Engineer: The surface our nanobody covers is a helix face, a strand and the adjoining loops of a hydrogenase maturation factor from Caballeronia, possibly just one domain of that protein.

The target sequence is MKRTYAYRGFSIVVETDAAIESSRKTTVGSTDGYFAIVQIATLEGEPITSPVRLTAFGERPFATEADTLMAGHSAGQRIIEDVLNADRDGQSDARK

The starting nanobody is QVQLAESGGGLVQAGGSLRLSCAASGRTVLFLYWGWFRQAPGKERDFVAGINGYSGDIYYADSVKGRFTITRDNYKNTLYLQMDSLKPEDTAVYYCKGYVFDSGRGSSYDVWGQGTLVTVSS

A model of the two together, with the target as the first chain:
């Protein structure tokens, strides 16, 4: 599944990637879950980051696609905030 | 590059407590994940506890839930693991791990500390 979000002048593209475990002894339902692939781009579609692969915890997949999309969207916003803060290092403060 | 350095390991009696620290230094990075793993002699490295840096959600392995507490101090850029009610089976080398986004590189990568030994005597 793939969703695109706009945030502070950037595009956040989140793609879910189904987890496939090589071990057949470990059974965690029909699907082993999902990883998020997060790409930040300009609104014109030019990537500004390499793709970012997210896990839930302990390097494990997210349980549902909904959780995966939500995590990817939240991480994308945090990445954009970090990018914008780095750009402000040499910029004068517009506030009084 | 970001570097992680663990401290606070040592020898402790069963039932005792220790607090591990993981200090981040070097480049400023965004921790998408910051957590602890451990490796007992002759075993694979196991997850202990972690924090997602984009949601603030905290996760514990079942074996440590209720005994260990993970926290982070954003001001000191340090991750902590408070370990209470220690058992001999908690004996391991404890590793700090971050999955970070580095805005200067435009990419994400894993970073590991060198580990700190915790020995719990019976």
């Amino acid at each position: 599944m793939k969703r695109t979000y706009a945030y502070r002048g950037f595009s956040i593209v989140v793609e879910t990637d189904a987890a496939i475990e090589s071990s057949r002894k470990t059974t965690v339902g029909s699907t082993d879950g999902y990883f998020a692939i997060v790409q930040i781009a300009t609104l014109e579609g030019e990537p500004i980051t390499s793709p970012v692969r997210l896990t839930a915890f302990g390097e494990r997949p997210f349980a549902t696609e909904a959780d995966t999309l939500m995590a990817g969207h939240s991480a994308g916003q945090r990445i954009i905030e970090d990018v914008l803060n780095a750009d402000r290092d040499g910029q004068s403060d517009a506030r009084k | 590059q970001v570097q992680l350095a663990e401290s606070g390991g040592g020898l402790v009696q069963a039932g005792g407590s220790l607090r591990l620290s993981c200090a981040a230094s070097g480049r400023t990075v965004l921790f998408l994940y910051w957590g602890w793993f451990r490796q007992a002699p002759g075993k694979e490295r196991d997850f202990v506890a972690g924090i997602n840096g984009y949601s603030g959600d905290i996760y514990y392995a079942d074996s440590v839930k209720g005994r260990f507490t993970i926290t982070r101090d954003n001001y000191k850029n340090t991750l902590y693991l408070q370990m209470d009610s220690l058992k001999p089976e908690d004996t391991a080398v404890y590793y700090c791990k971050g999955y970070v986004f580095d805005s200067g590189r435009g990419s994400s990568y894993d970073v590991w500390g060198q580990g700190t030994l915790v020995t719990v005597s019976s």

Analyst: Every structure and binding effect here is computed, not measured. Numbering is sequential along each chain, with no antibody scheme. Each mutant is compared with the baseline, the best design so far.

Engineer: What does Y54F/Y59I do in the binder's CDR2?

Analyst: Computed binding drops sharply. In the baseline, Y54 lies against the target helix at A71, S74, A75 and R78, and Y59 against target F57. The mutant has no reliable pose, so I can't say whether the lost hydroxyl or the lost ring matters more.

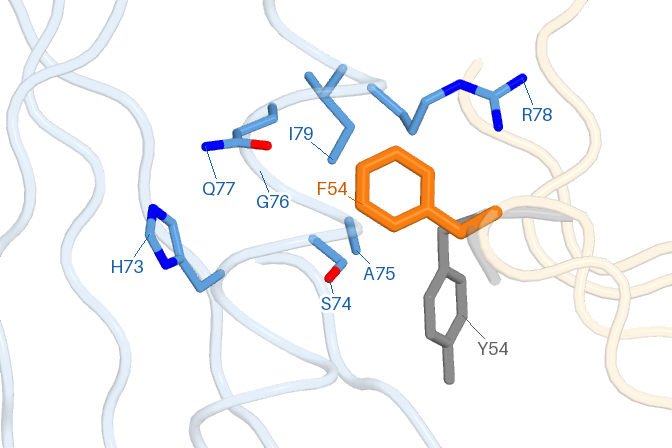
Y54F laid onto the earlier pose near target S74, A75 and R78, with the old side chain gray, the new one orange and target residues blue. Only one of the repeated predictions is pictured each time, with dashes for its possible hydrogen bonds; the text follows the consensus of the predictions, so the two can differ.

Engineer: And Y33E/G53N, in CDR1 and CDR2?

Analyst: It comes out about level in the prediction, so the baseline stays. Y33 only grazes the target, whereas E33 hydrogen-bonds to target T55 and the G58 backbone and rests on F57. But N53 loses glycine's backbone hydrogen bond to target R78, and binder K97 loses its salt bridge to target E59. Gains and losses may cancel.

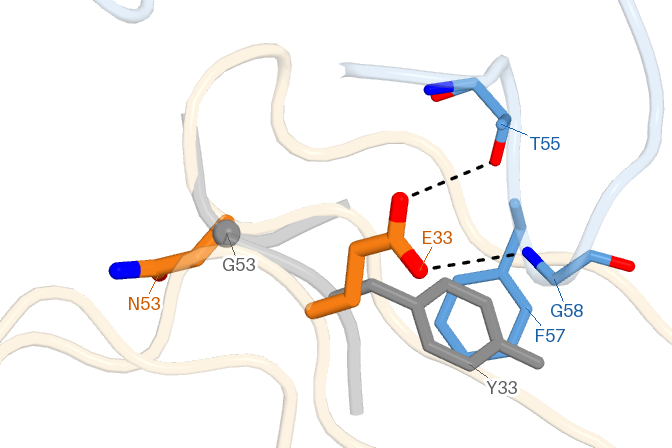
Y33E/G53N, with target T55, F57 and G58.

Engineer: How about L30Q/G53W?

Analyst: That is a far poorer predicted binder, with no dependable pose. In CDR1, L30 normally packs against target R78, I79 and D82. A polar glutamine might suit that patch less, or tryptophan might crowd the backbone's approach to R78.

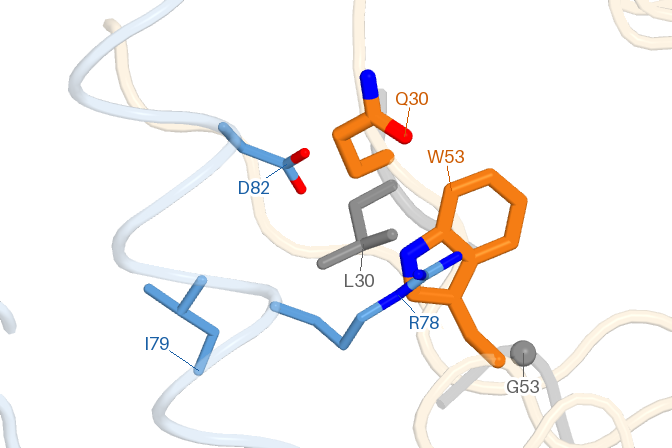
L30Q/G53W, with target R78, I79 and D82.

Engineer: What happens with Y54S and, in CDR3, K97Y?

Analyst: The pair falls far behind in the prediction. Serine reaches only target A75, leaving much of the tyrosine's helix patch uncovered. Y97 gives up the salt bridge to target E59 and finds no lasting substitute. Either loss could contribute.

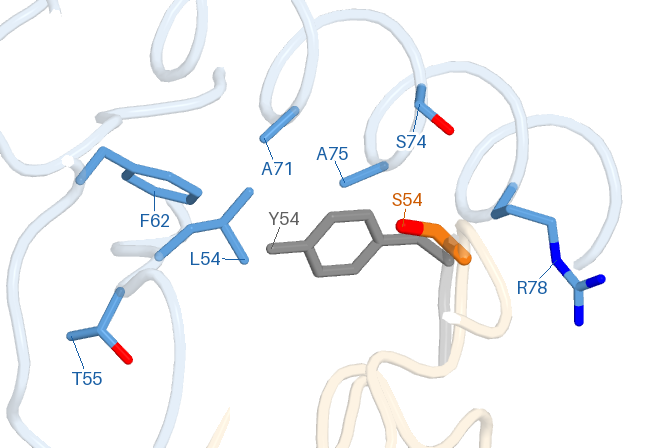
Y54S, with target A71, S74, A75 and R78.

Engineer: And K97Y paired with L30V?

Analyst: Computed binding goes down. The salt bridge disappears again, and the shorter valine keeps target R78 and D82 but misses hydrophobic I79. Binder F101 also loses target V83. The drop is smaller than with Y54S, hinting that position 54 tolerates trimming less well than position 30.

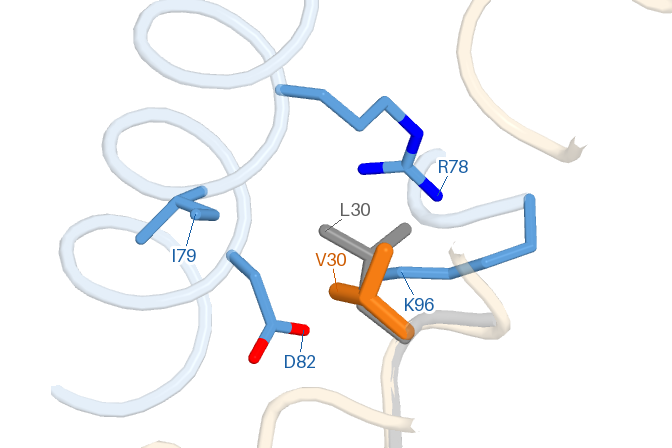
L30V, with target R78, I79 and D82.

Engineer: What about Y33E/S55I?

Analyst: It comes out ahead in the prediction and becomes the baseline. E33 again engages target T55, F57 and G58, where tyrosine does little. In CDR2, I55 adds a hydrophobic contact with target A71, where serine has no steady partner. Binder Y54 gains target L54 and Y59 gains target R60, though a few other contacts lapse. Both replacements plausibly help, but neither appears alone.

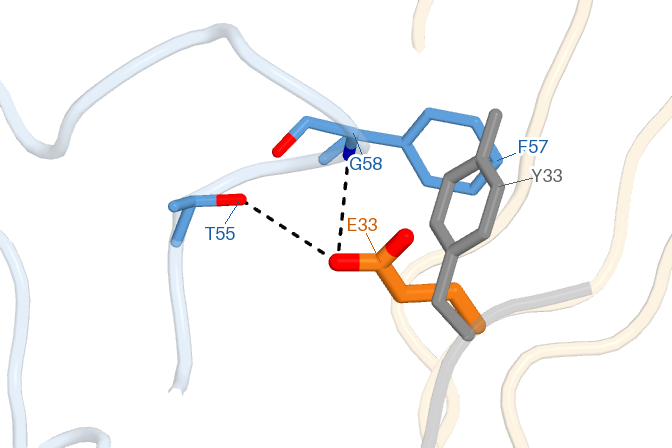
Y33E, with target T55, F57 and G58.

Engineer: From there, how does Y54N/F101L fare?

Analyst: It is a much poorer predicted binder. N54 hydrogen-bonds to target S74 and R78 and keeps A75, but abandons L54 and A71. In CDR3, F101 spans target T49, V52 and I79, while leucine reaches only I79. The new polar bonds apparently can't repay the packing lost with both rings.

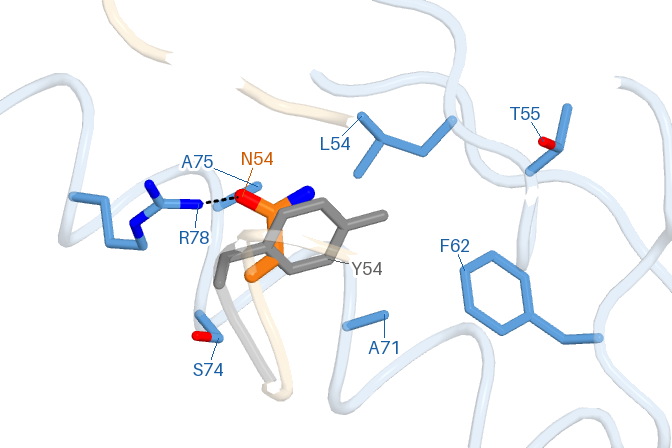
Y54N, with target L54, A71, S74, A75 and R78.

Engineer: And E33N/Y54E?

Analyst: Computed binding falls steeply. N33 keeps the hydrogen bond to target T55 but loses F57 and G58, perhaps through shorter reach. E54 just lies against target R78, without a salt bridge, giving up the tyrosine's nonpolar contacts and its bond to the target's T55 backbone.

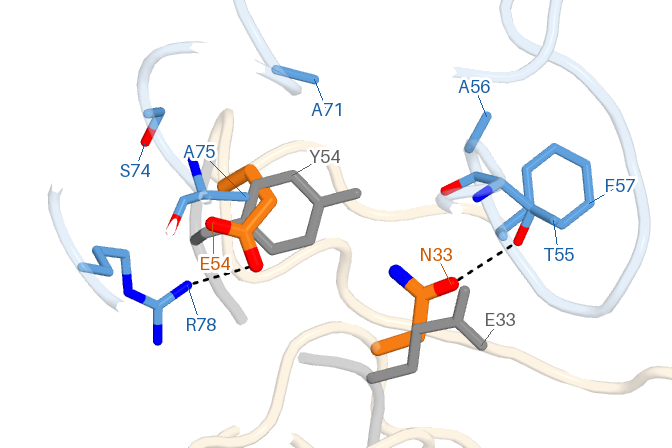
E33N/Y54E, with target T55, F57, A71, A75 and R78.

Engineer: What does G53N/S107D give?

Analyst: A poorer predicted binder. N53 again forfeits the backbone hydrogen bond to target R78, while CDR3 position 107 only brushes target S50 as either serine or aspartate. That points toward G53N, which may also have masked a benefit of Y33E earlier, though the new charge could matter too.

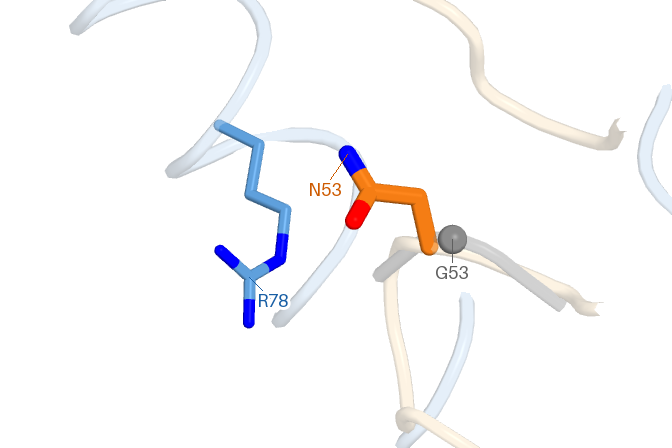
G53N, with target R78.

Engineer: How about G56D/S108A?

Analyst: Computed binding goes up, and both replacements join the baseline. In CDR2, G56 has no steady contact, but D56 forms a salt bridge with target R78. In CDR3, A108 sits on target V52 as serine does, a less polar partner for valine. Binder Y54 also gains target F62. The salt bridge is the likelier cause, though it isn't isolated.

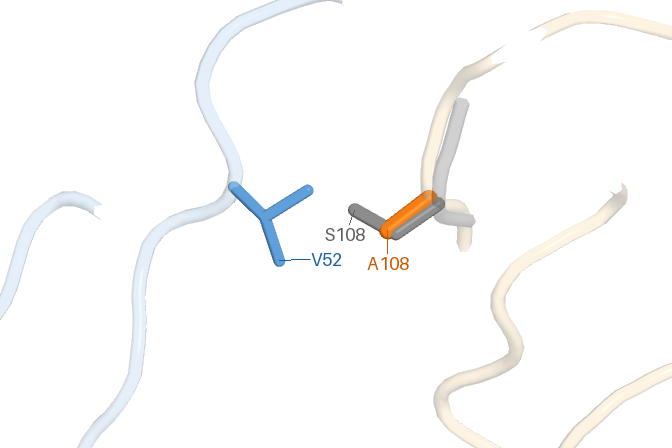
S108A, with target V52.

Engineer: And E33L/G50L?

Analyst: The prediction puts it far behind. Leucine can't make E33's hydrogen bonds to target T55 and G58. In CDR2, L50 packs on target F57, which glycine only skims, but framework F37 loses that same ring and binder Y59 loses target A56 and R60. The added bulk may displace existing partners.

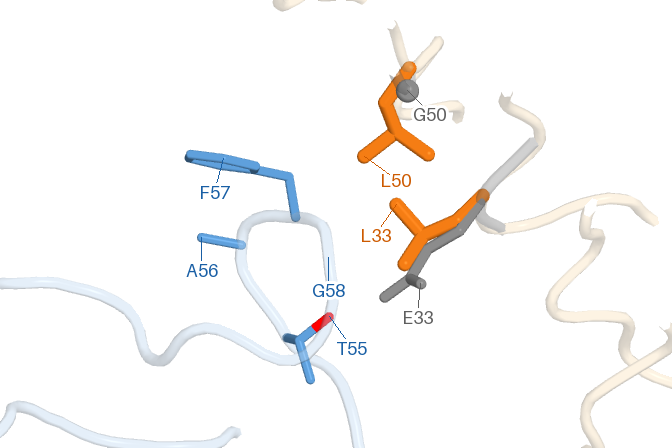
E33L/G50L, with target T55, A56, F57 and G58.

Engineer: What about Y99W/F101T in CDR3?

Analyst: Predicted binding goes down heavily, and no trustworthy pose emerges. In the baseline, Y99 hydrogen-bonds to the target's R53 backbone, and F101 covers target T49, V52, I79 and V83. Tryptophan lacks the hydroxyl and threonine seems too small for that patch, but I can't separate the effects.

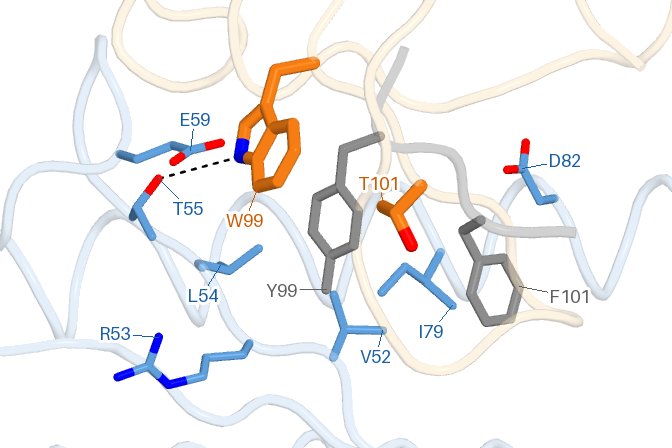
Y99W/F101T, with target V52, R53 and I79.

Engineer: And G106A/S107K in the same loop?

Analyst: Computed binding is essentially unchanged, and neither replacement is kept. A106 preserves the bond to target S50, which joins backbone to backbone and needs no side chain. K107, like serine, hardly meets S50.

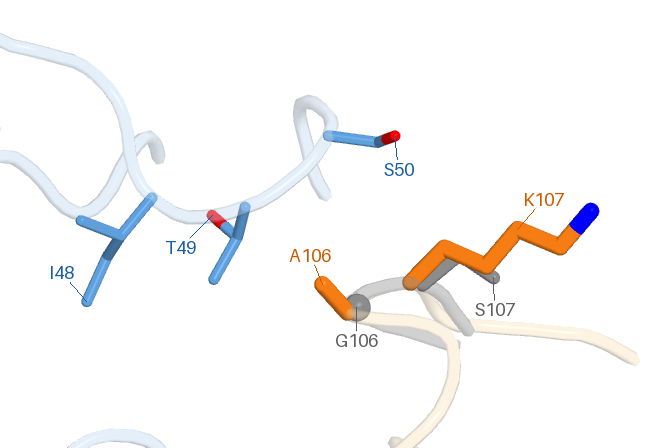
G106A/S107K, with target I48, T49 and S50.

Engineer: What happens with W34D/F101L?

Analyst: It ends up well behind in the prediction, by a large margin. L101 again holds only target I79, and binder S103 loses target V83. Position 34 in CDR1 scarcely touches target F57 either way, but trading tryptophan for a charge could disturb the nanobody's own packing.

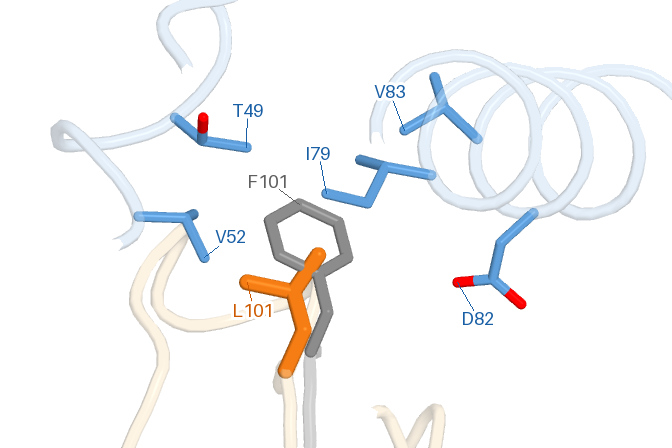
F101L, with target T49, V52, I79 and V83.

Engineer: How does G53D/R105S do?

Analyst: It is a poorer predicted binder. D53 keeps the backbone bond to target R78 and even adds a salt bridge, while CDR3's S105 merely brushes target R95, where arginine has no stable contact. Binder Y54 loses target F62 and Y59 loses target R60, so CDR2 may shift, but the contacts don't clearly explain the drop.

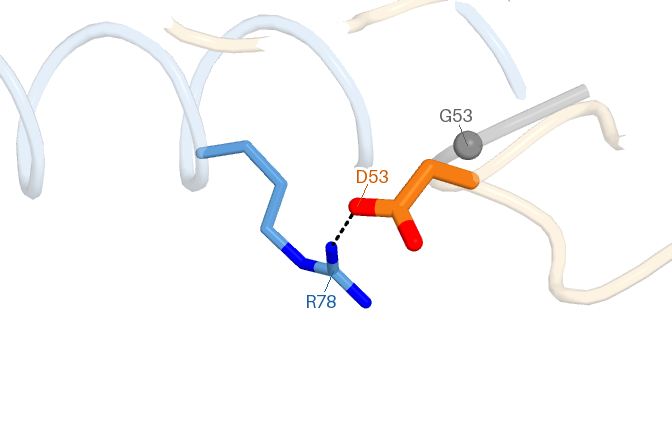
G53D, with target R78.

Engineer: And L30D/Y59V?

Analyst: Computed binding goes down a long way. D30 trades packing on target R78, I79 and D82 for a salt bridge to R78, while binder D56 loses its own, suggesting competition. V59 hardly reaches target A56, F57 and R60, which tyrosine covers, and binder E33 and N52 each lose a hydrogen bond to that loop.

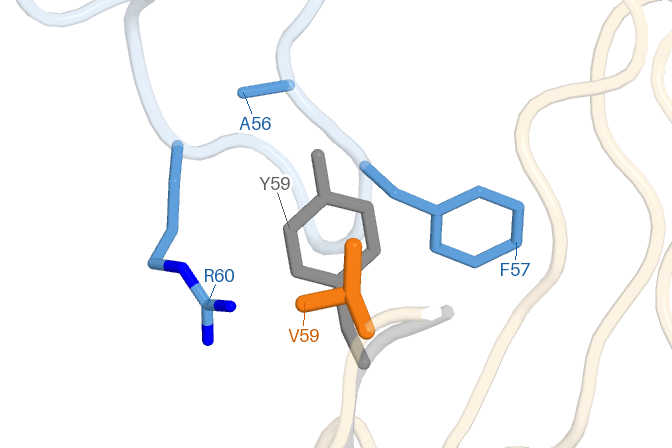
Y59V, with target A56, F57 and R60.

Engineer: What does Y54G/G106P do?

Analyst: It trails far behind in the prediction. P106 retains the backbone bond to target S50 and adds contact with T49. G54 bonds to target S74 through its backbone but vacates L54, F62, A71 and A75, which makes the missing ring the likelier cause.

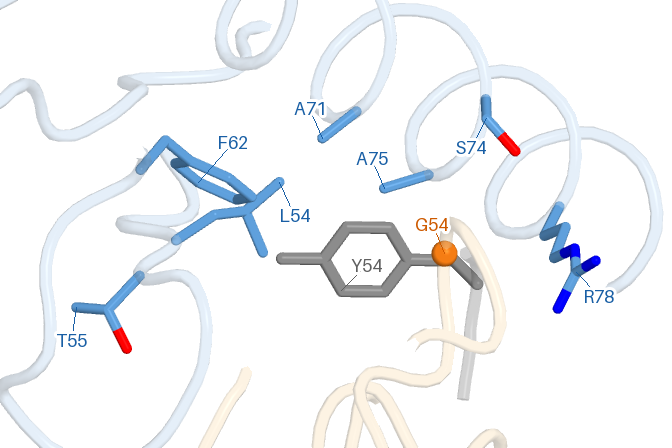
Y54G, with target L54, F62, A71, S74 and A75.

Engineer: How about G35N/I51V?

Analyst: Predicted binding goes down. These CDR1 and CDR2 positions have little target contact before or after, so the effect looks indirect. Binder E33 loses target F57 and G58, and binder F37 also loses F57, perhaps because a side chain at 35 crowds them.

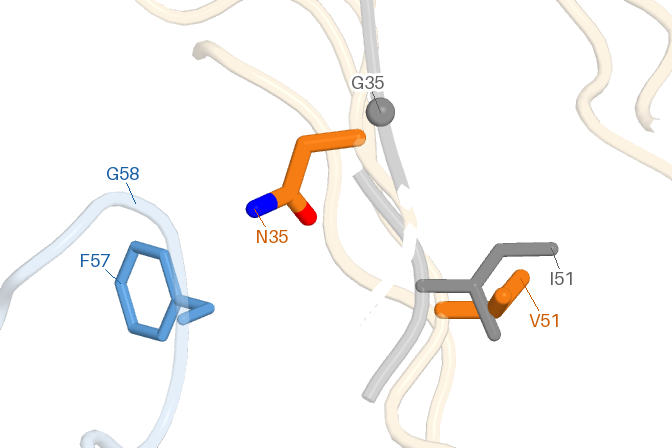
G35N/I51V, with target F57 and G58.

Engineer: And N52V/S103G?

Analyst: That makes a far poorer predicted binder. In CDR2, valine packs on target F57 but can't supply N52's hydrogen bond to the target's A56 backbone. In CDR3, glycine gives up S103's contact with target V83. Both losses may count.

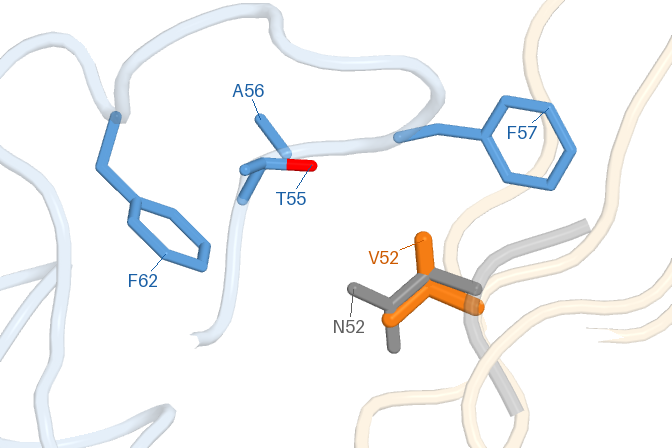
N52V, with target T55, A56, F57 and F62.

Engineer: Which design is best overall?

Analyst: The one carrying Y33E/S55I/G56D/S108A. It comes out far ahead of the start in the prediction, with a confidently modelled interface.

Its sequence is QVQLAESGGGLVQAGGSLRLSCAASGRTVLFLEWGWFRQAPGKERDFVAGINGYIDDIYYADSVKGRFTITRDNYKNTLYLQMDSLKPEDTAVYYCKGYVFDSGRGSAYDVWGQGTLVTVSS

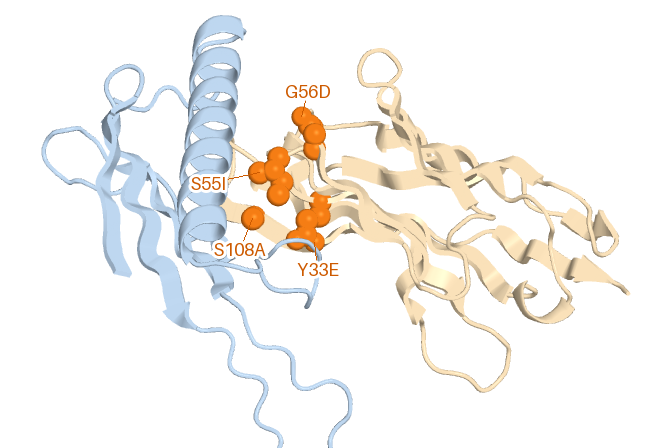
The whole final complex, with the target pale blue, the binder pale orange and side chains that differ from the start as orange spheres.

Engineer: So what does this target want from a binder?

Analyst: With the caveat that replacements come in pairs, the predictions favor broad aromatic cover at three places: binder Y54 over target L54, F62, A71 and A75; binder F101 over target T49, V52, I79 and V83; and binder Y59 along target A56, F57 and R60. Framework F37 and F47 also enclose target F57. Around these, they favor nonpolar side chains: L30 by target I79, I55 by target A71 and A108 by target V52.

They also favor well-placed polar partners: binder E33 for target T55 and G58, N52 for the target's A56 backbone, Y99 for its R53 backbone, and D56 for its R78, with glycine kept at binder 53. Binder 106 and 107 appear tolerant. The things to avoid, by these predictions, are shrinking the aromatics, adding bulk at binder 35 or 50, putting further acids around target R78, and trading established hydrogen bonds for extra hydrophobic contact.